# Reading a Minibinder Interface on a DUF1040 Family Protein

The target is a DUF1040 family protein from the bacterium Undibacterium nitidum, and the stretch modelled here may be just one domain of it.

Target sequence: MRPLERIDEISDLIKEIWNENPDMRYMQLLYTLQSSVSQKNMDVGKVEERVDKTYSRIGFDLFNIEDKEFKIFLENYLFEQRERNA

Every structure and every binding outcome described below comes from a structure prediction model; nothing was measured in a laboratory.

The binder is a minibinder of 90 residues, and it begins like this.

Starting design: SPVSFSRLRGADIILDIPVKDEDTGNLPLLAQASYSSEESDSDDEIERTIKRIARHEARRVGYDDDDDNIVVRARLRETGEVVAELPLRR

Predicted complex (target, then binder):
Amino acid sequence: MRPLERIDEISDLIKEIWNENPDMRYMQLLYTLQSSVSQKNMDVGKVEERVDKTYSRIGFDLFNIEDKEFKIFLENYLFEQRERNA
Amino acid sequence: SPVSFSRLRGADIILDIPVKDEDTGNLPLLAQASYSSEESDSDDEIERTIKRIARHEARRVGYDDDDDNIVVRARLRETGEVVAELPLRR
């Protein structure tokens, strides 16, 4: 059974990250986080959808990332963001 | 100095399409895309293609395609190295 306290911990981290980027739409924030966690984990979940004859759009299927691992990623993301903003 | 596109010719390219947040300096993404250029493509053709892709993606997510804060980063797929960075508005 996964720990119940992770729900508030992850939600609070996302809220804090969003507060550092308040003009960002929520789904844009989620896309940015998905791109970052994928890039830092050997492109986990990265998928490409053809848009036209020229290019593909990059998306992410991260269904299998464990909450514990995602929490650690969010903690590091928030720390690095605050270091850049200081 | 002019941006050099020679390293993007005949290459698999990843485009990062962030918008700069002037208040924070953060670079939240609008989109990421991929395409492959041809060995025969000119620098102008590569630049036009990069900007067309970025404009199309920016408009899809509700941004003006002439927003001063949109910057396109071109990376080589094989190495991850950013080899070109250009503003969208031109």

Where does it sit? The target's site combines helix residues (Q28, Y31, T32, S35, Q39), strand residues (K46, E48, V51, D52, Y55, S56, R57, I58, F60) and loop residues (N21, D23, M24, T54). It is a mixed surface: aromatic and greasy patches lie beside charges of both signs. The binder's strand 2 runs alongside the target strand, with backbone hydrogen bonds from binder Q32 to target I58 and from binder S34 to target S56. Its helix 1 covers target Y55 and R57.

In each round, replacements are made on the working design, the best one so far. Predict each answer before reading on.

## A33M/Y35F

Binder A33 and Y35 both sit on strand 2 and both pack against target Y55. What happens if A33 becomes the longer methionine while Y35 loses its hydroxyl to become phenylalanine?

Result: the modelled interaction is about as strong as before, so the working design stays unchanged. M33 and F35 both still pack against Y55. The binder's placement shifts, though: N26 loses its hydrogen bond to target N21, and L29 loses contacts with Q28 and Y31, while V61 gains a backbone hydrogen bond to Q28. Perhaps the kept aromatic contact offsets those losses, but the pair was tested together, so neither replacement can be judged alone.

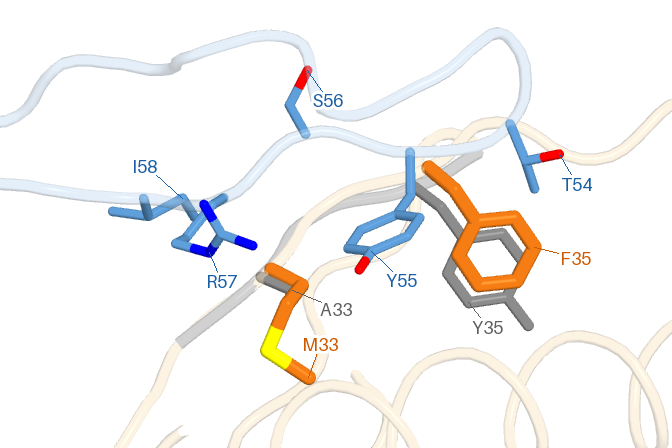
A33M and Y35F with target residues T54, Y55, S56, R57 and I58; the old side chains are gray, the new ones orange and the target's residues blue. Throughout, dashed lines are the polar contacts of just the one model drawn; the discussion ignores those that don't recur across predictions.

## P28N/Q32M

Still on strand 2, binder P28 rests against target M24, and Q32 hydrogen-bonds to S35 while also touching I58. Should position 28 turn polar and position 32 turn greasy?

Result: this version is predicted to bind better, and both replacements are carried forward. M32 gives up the hydrogen bond to S35 but keeps its backbone bonds to Y31 and I58, and it now packs against F60 as well as I58. A likely reason is that a nonpolar side chain suits those two nonpolar neighbors. N28 still rests against M24, and L29 loses a backbone hydrogen bond to T32. How the gain divides between the two replacements is not shown here.

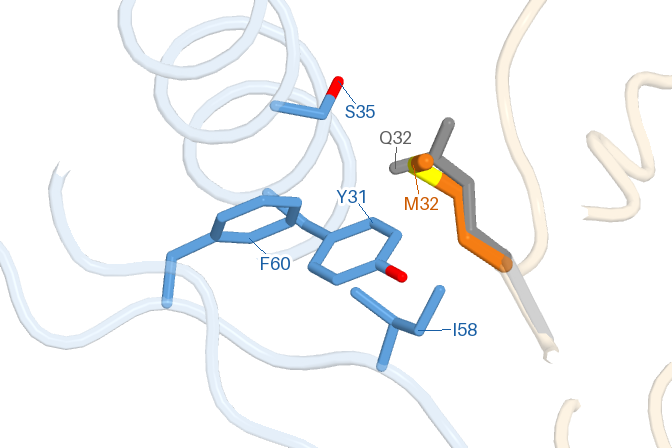
Q32M with target residues Y31, S35, I58 and F60.

## D21N

Binder D21, on strand 1, lies close to target D23, so two negative charges face each other. What does swapping the acid for its neutral amide do?

Result: the modelled interaction gets stronger, and N21 joins the working design. Binder N21 now hydrogen-bonds to D23 and packs against it, and binder N28 gains a hydrogen bond to D23 too. One contact goes the other way, as N26 loses its bond to the backbone of target E20. Since this replacement was made alone, the gain belongs to it, and relief of the repulsion between like charges is the probable cause.

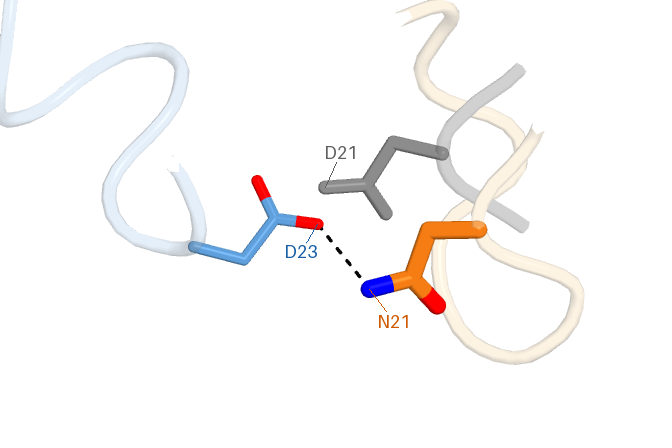
D21N with target residue D23.

## R77E

Binder R77 is in a loop, where it forms a salt bridge with target E48 but also lies near the positive K46. What if its charge is reversed?

Result: predicted binding hardly moves, and R77 stays. E77 simply trades partners, forming a salt bridge with K46 and now sitting near the like charge of E48. One attraction and one repulsion exist either way, which plausibly explains the tie. Binder S34 also picks up packing against I58, with no evident benefit.

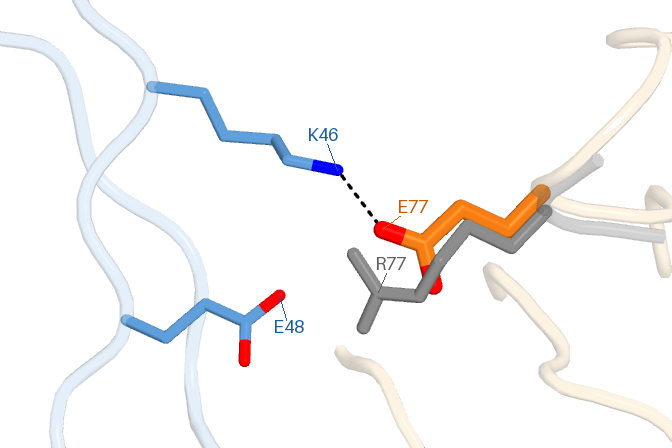
R77E with target residues K46 and E48.

## A33K/R60Y

Now the small A33 facing Y55 becomes a long, charged lysine. At the same time R60, a helix 1 residue that packs against target R57 despite their like charges, becomes tyrosine. Does the interface accept both?

Result: the variant is predicted to bind far worse, and it is set aside. The model no longer settles on a trustworthy placement, so there are no new contacts to interpret. Lysine's charge and length may fit poorly where alanine met an aromatic ring, but the two replacements came together and the blame cannot be assigned.

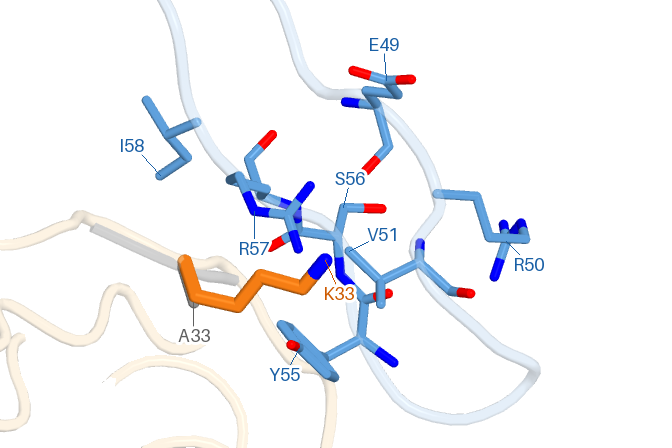
A33K, with the variant laid onto the earlier design's pose, near target residues E49, R50, V51, Y55, S56, R57 and I58.

## N21L/A33G

Binder N21 bonds to D23, and A33 packs against Y55. What if the first becomes greasy leucine and the second is trimmed to glycine?

Result: the modelled interaction gets much weaker, and the working design is kept. Again the model finds no dependable arrangement of the two proteins. Leucine's side chain cannot hydrogen-bond to D23, and glycine has no side chain to lay against Y55, so either change could hurt. This round does not say which one does.

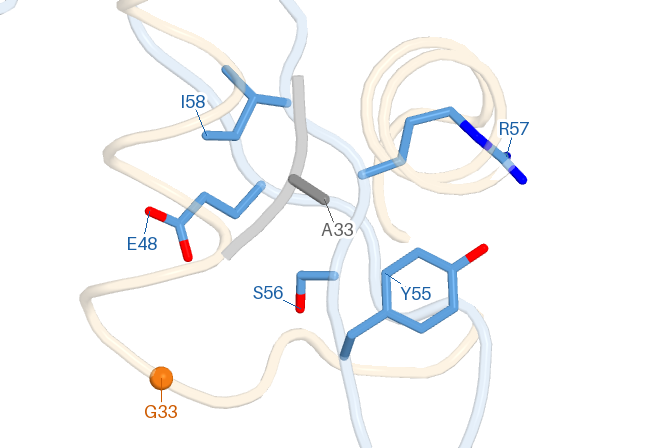
A33G, with the variant laid onto the earlier design's pose, near target residues E48, Y55, S56, R57 and I58.

## P2I/R77E

The charge reversal at loop position 77 returns, now beside a replacement at P2, a loop residue near the binder's start with no steady contact to the target. Does the company change the answer?

Result: no real difference is predicted, and neither replacement is adopted. I2 touches the target no more steadily than P2 did. E77 again exchanges the salt bridge with E48 for one with K46, so the charge balance looks much as before.

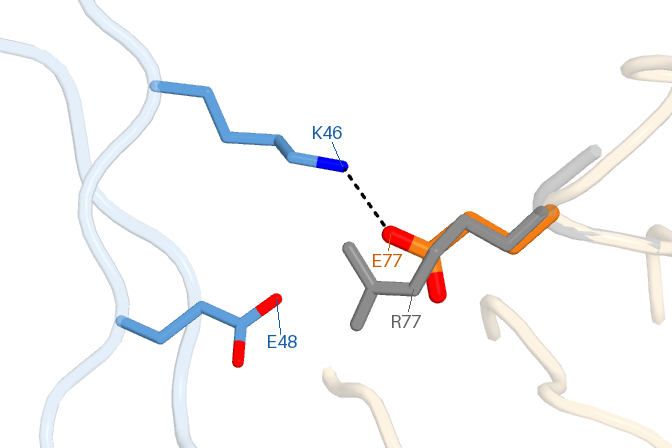
R77E with target residues K46 and E48.

## K20R

Binder K20 is on strand 1, next to N21, yet it makes no steady contact with the target. Would arginine, equally positive but larger, find something to hold?

Result: the prediction comes out level, and K20 remains. R20 makes no steady contact either. Y35 gains some packing against T54, but that does not register as better binding. A residue that does not reach the target before or after the change has little obvious way to alter the outcome.

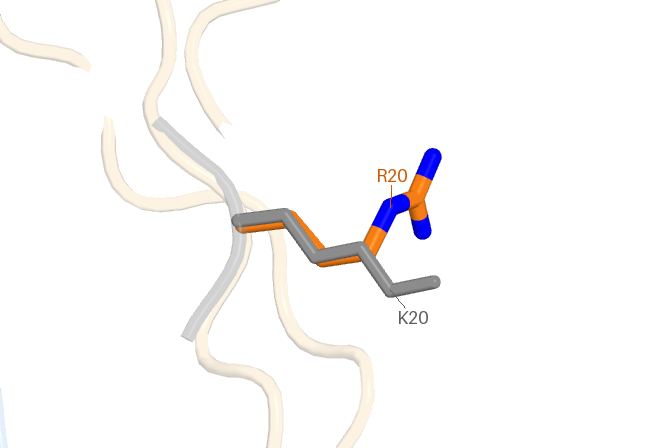
K20R, with no target residue close enough to be drawn.

## N21W

Leucine at position 21 was tried only in company. Here the bulky aromatic tryptophan replaces N21 alone. Can size make up for the amide?

Result: this variant is predicted to bind worse, so N21 stays. W21 has no steady contact with the target: the hydrogen bond to D23 and the packing against it are both gone. N28 loses its own bond to D23 as well. A large, mostly nonpolar side chain is probably a poor partner for a charged aspartate.

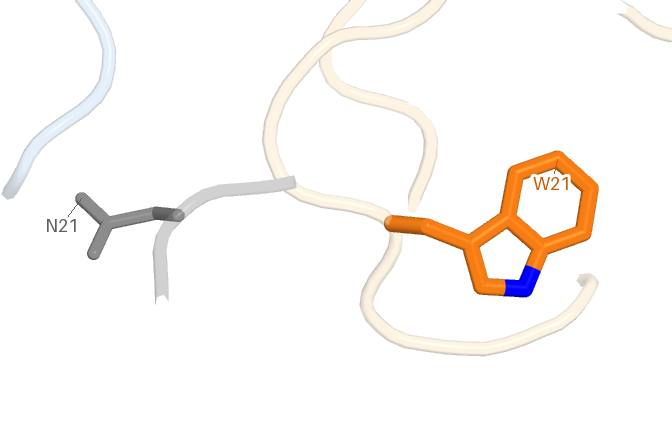
N21W, with the old binder laid onto the new pose and no target residue close enough to be drawn.

## A33L/I53V

Binder A33 and helix 1 residue I53 both pack against Y55. What if one grows to leucine while the other shrinks slightly to valine?

Result: predicted binding falls sharply, and the working design stands. L33 still packs against Y55 and adds R57, while V53 keeps its contact with Y55. Elsewhere, Y35 moves from Y55 to T54, S34 gains packing against I58, and N28 loses its bond to D23. The added bulk may disturb the neighbors, but this pair does not reveal which replacement matters.

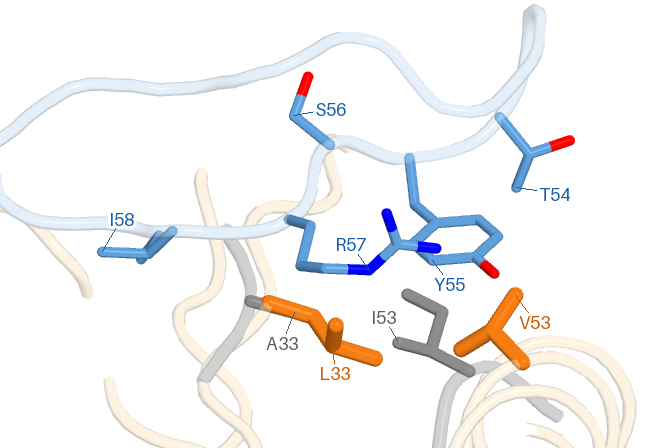
A33L and I53V with target residues T54, Y55, S56, R57 and I58.

## Y35F/R77E

Two familiar replacements now meet: the loss of the hydroxyl at Y35 and the charge reversal at R77. Is the hydroxyl needed?

Result: the two designs are predicted to bind about equally well, and nothing is carried forward. F35 packs against Y55 as Y35 did, and E77 once more takes K46 as its partner in place of E48. R52 gains packing against T54. The aromatic ring seems to be the part of residue 35 that counts, since no hydroxyl contact with the target was seen to be lost.

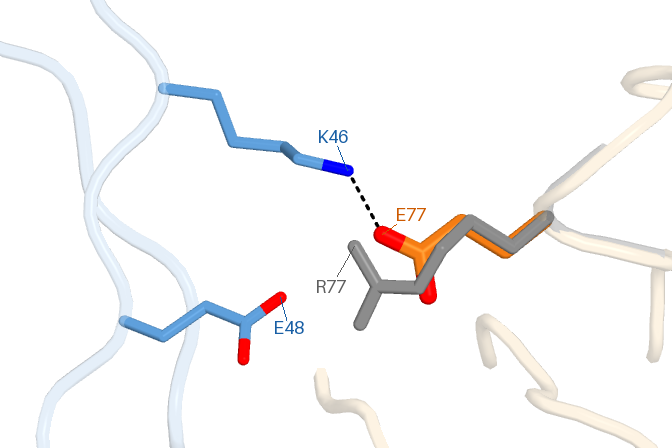
R77E with target residues K46 and E48.

## M32L/R77W

Binder M32 packs against I58 and F60. What if it becomes leucine, similar in greasiness but differently shaped, while R77 becomes tryptophan?

Result: the modelled interaction gets weaker, and both old residues are retained. L32 keeps the backbone bonds and the packing, and even adds contact with Y31, so its contacts do not explain the loss. W77 packs against K46 and E48 but cannot form the salt bridge that R77 had with E48. That missing charge may contribute, though the pairing leaves the matter open.

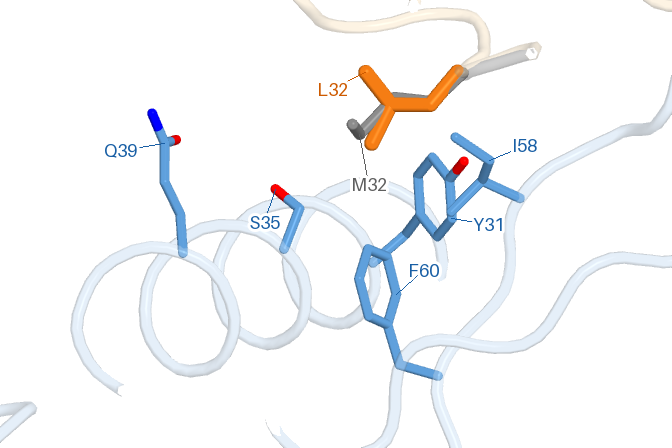
M32L with target residues Y31, S35, Q39, I58 and F60.

## N28P

Position 28 changed earlier alongside position 32. Here N28 alone goes back to proline. How much does the asparagine matter now?

Result: the reverted design is predicted to bind far worse, so N28 stays. P28 keeps the packing against M24 but loses the hydrogen bonds to target N21 and D23, and binder N21 loses its bond to D23 too. L29 regains a backbone bond to T32, evidently too little to compensate. Proline's side chain cannot hydrogen-bond, which fits the loss at this polar loop.

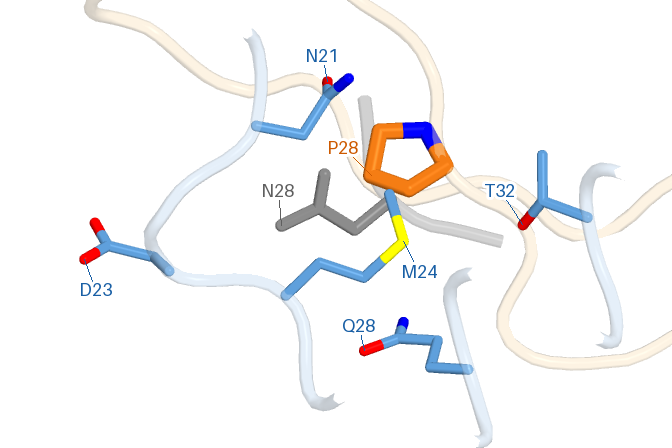
N28P with target residues N21, D23, M24, Q28 and T32.

## A33L

Leucine at position 33 gets a round by itself, with I53 left intact. Does it do better without valine?

Result: the variant is again predicted to bind far worse, and A33 remains. L33 gains R57 and keeps Y55, yet Y35 and H56 lose their contacts with Y55, and L29 loses its backbone bond to Q28. Leucine alone is therefore enough for a large predicted drop. Crowding is a reasonable guess, but size cannot be the whole story, because methionine held level in the starting design alongside Y35F.

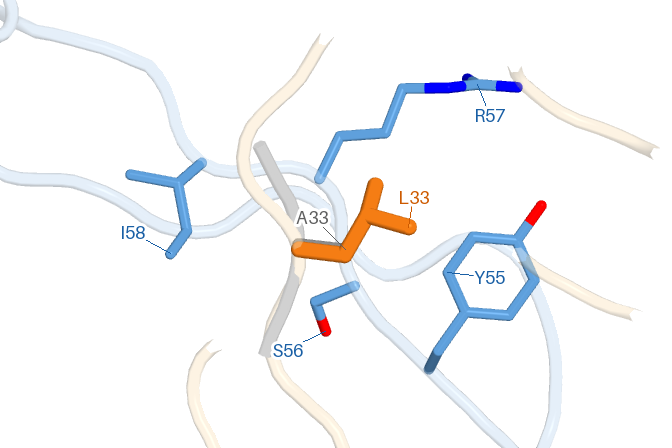
A33L with target residues Y55, S56, R57 and I58.

## E57V

Binder E57, on helix 1, forms a salt bridge with target R57 and a hydrogen bond to Y55. What if it becomes the uncharged, greasy valine?

Result: weaker binding is predicted, and E57 is kept. V57 still packs against Y55, but the salt bridge and hydrogen bond disappear. R60 also shifts its packing from R57 to V51. Losing the negative charge opposite a positive arginine is the likeliest reason.

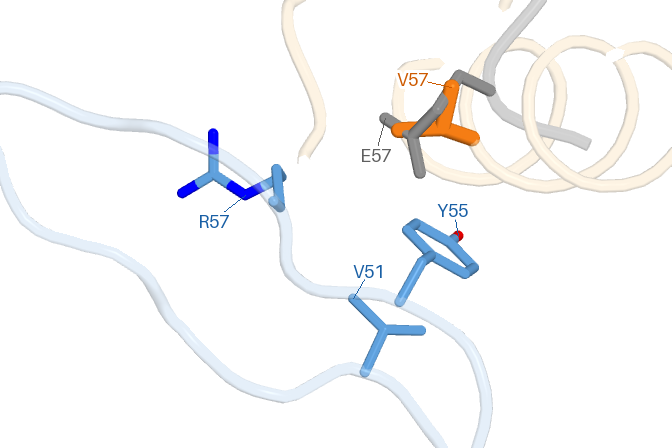
E57V with target residues V51, Y55 and R57.

## R52T

Binder R52, also on helix 1, forms a salt bridge with target D52 and a hydrogen bond to T54. What if threonine, short and uncharged, takes its place?

Result: the modelled interaction stays about the same, and R52 is left in place. T52 makes no steady contact with the target, so two polar contacts vanish at little predicted cost. The contacts alone do not explain why this salt bridge matters less than the one at E57.

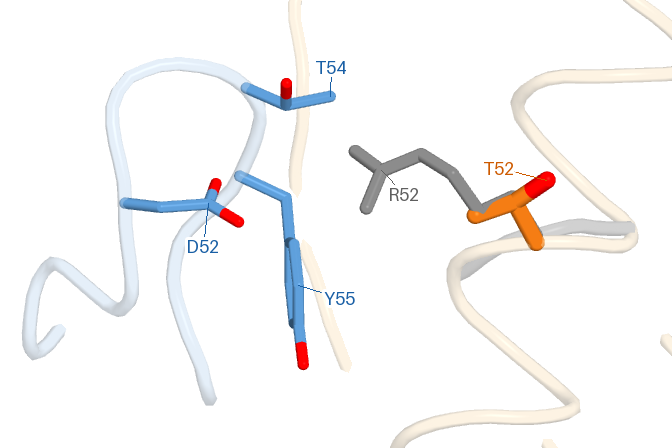
R52T with target residues D52, T54 and Y55.

## The design that results

The best design carries three replacements, P28N, Q32M and D21N, and is predicted to bind far better than the starting one.

Final design: SPVSFSRLRGADIILDIPVKNEDTGNLNLLAMASYSSEESDSDDEIERTIKRIARHEARRVGYDDDDDNIVVRARLRETGEVVAELPLRR

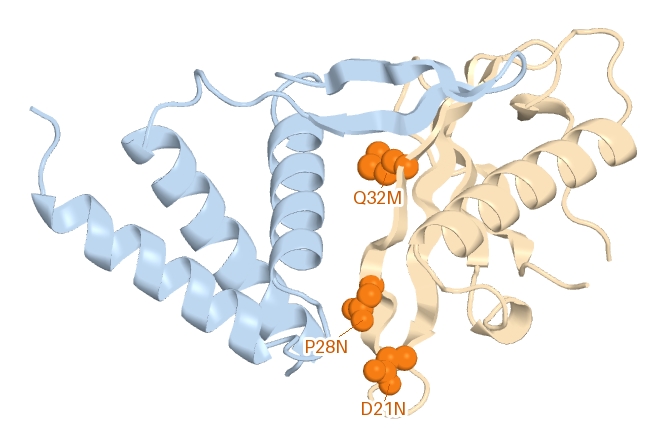
The whole final complex, with the target pale blue, the binder pale orange and the side chains that differ from the start shown as orange spheres.

## What this target wants from a binder

Near target N21 and D23, the predictions favor small, neutral, polar side chains. Asparagine at binder position 21 beats both aspartate and tryptophan, and asparagine at 28 clearly beats proline in the improved design. Avoid a negative charge beside D23, and avoid bulk that gives up the hydrogen bonds there.

Facing I58 and F60, binder position 32 appears to favor methionine. The doubt is real, because glutamine and leucine were each compared only in combination with another change.

Around Y55, the predictions favor keeping alanine at position 33. Leucine alone is costly; lysine and glycine appear only in failing pairs, and methionine only in a pair that broke even. At position 35 an aromatic ring seems sufficient, with or without its hydroxyl. Opposite target R57, a negative side chain at position 57 is favored over a greasy one.

Other places are forgiving. Position 77 accepts either charge, since K46 and E48 offer a partner for each, while tryptophan there was tried only in a losing pair. Position 52 tolerates the loss of its salt bridge, and changes at position 20, which does not reach the target, make no visible difference. The broader lesson is that a new contact is no guarantee of better predicted binding: what it displaces counts too.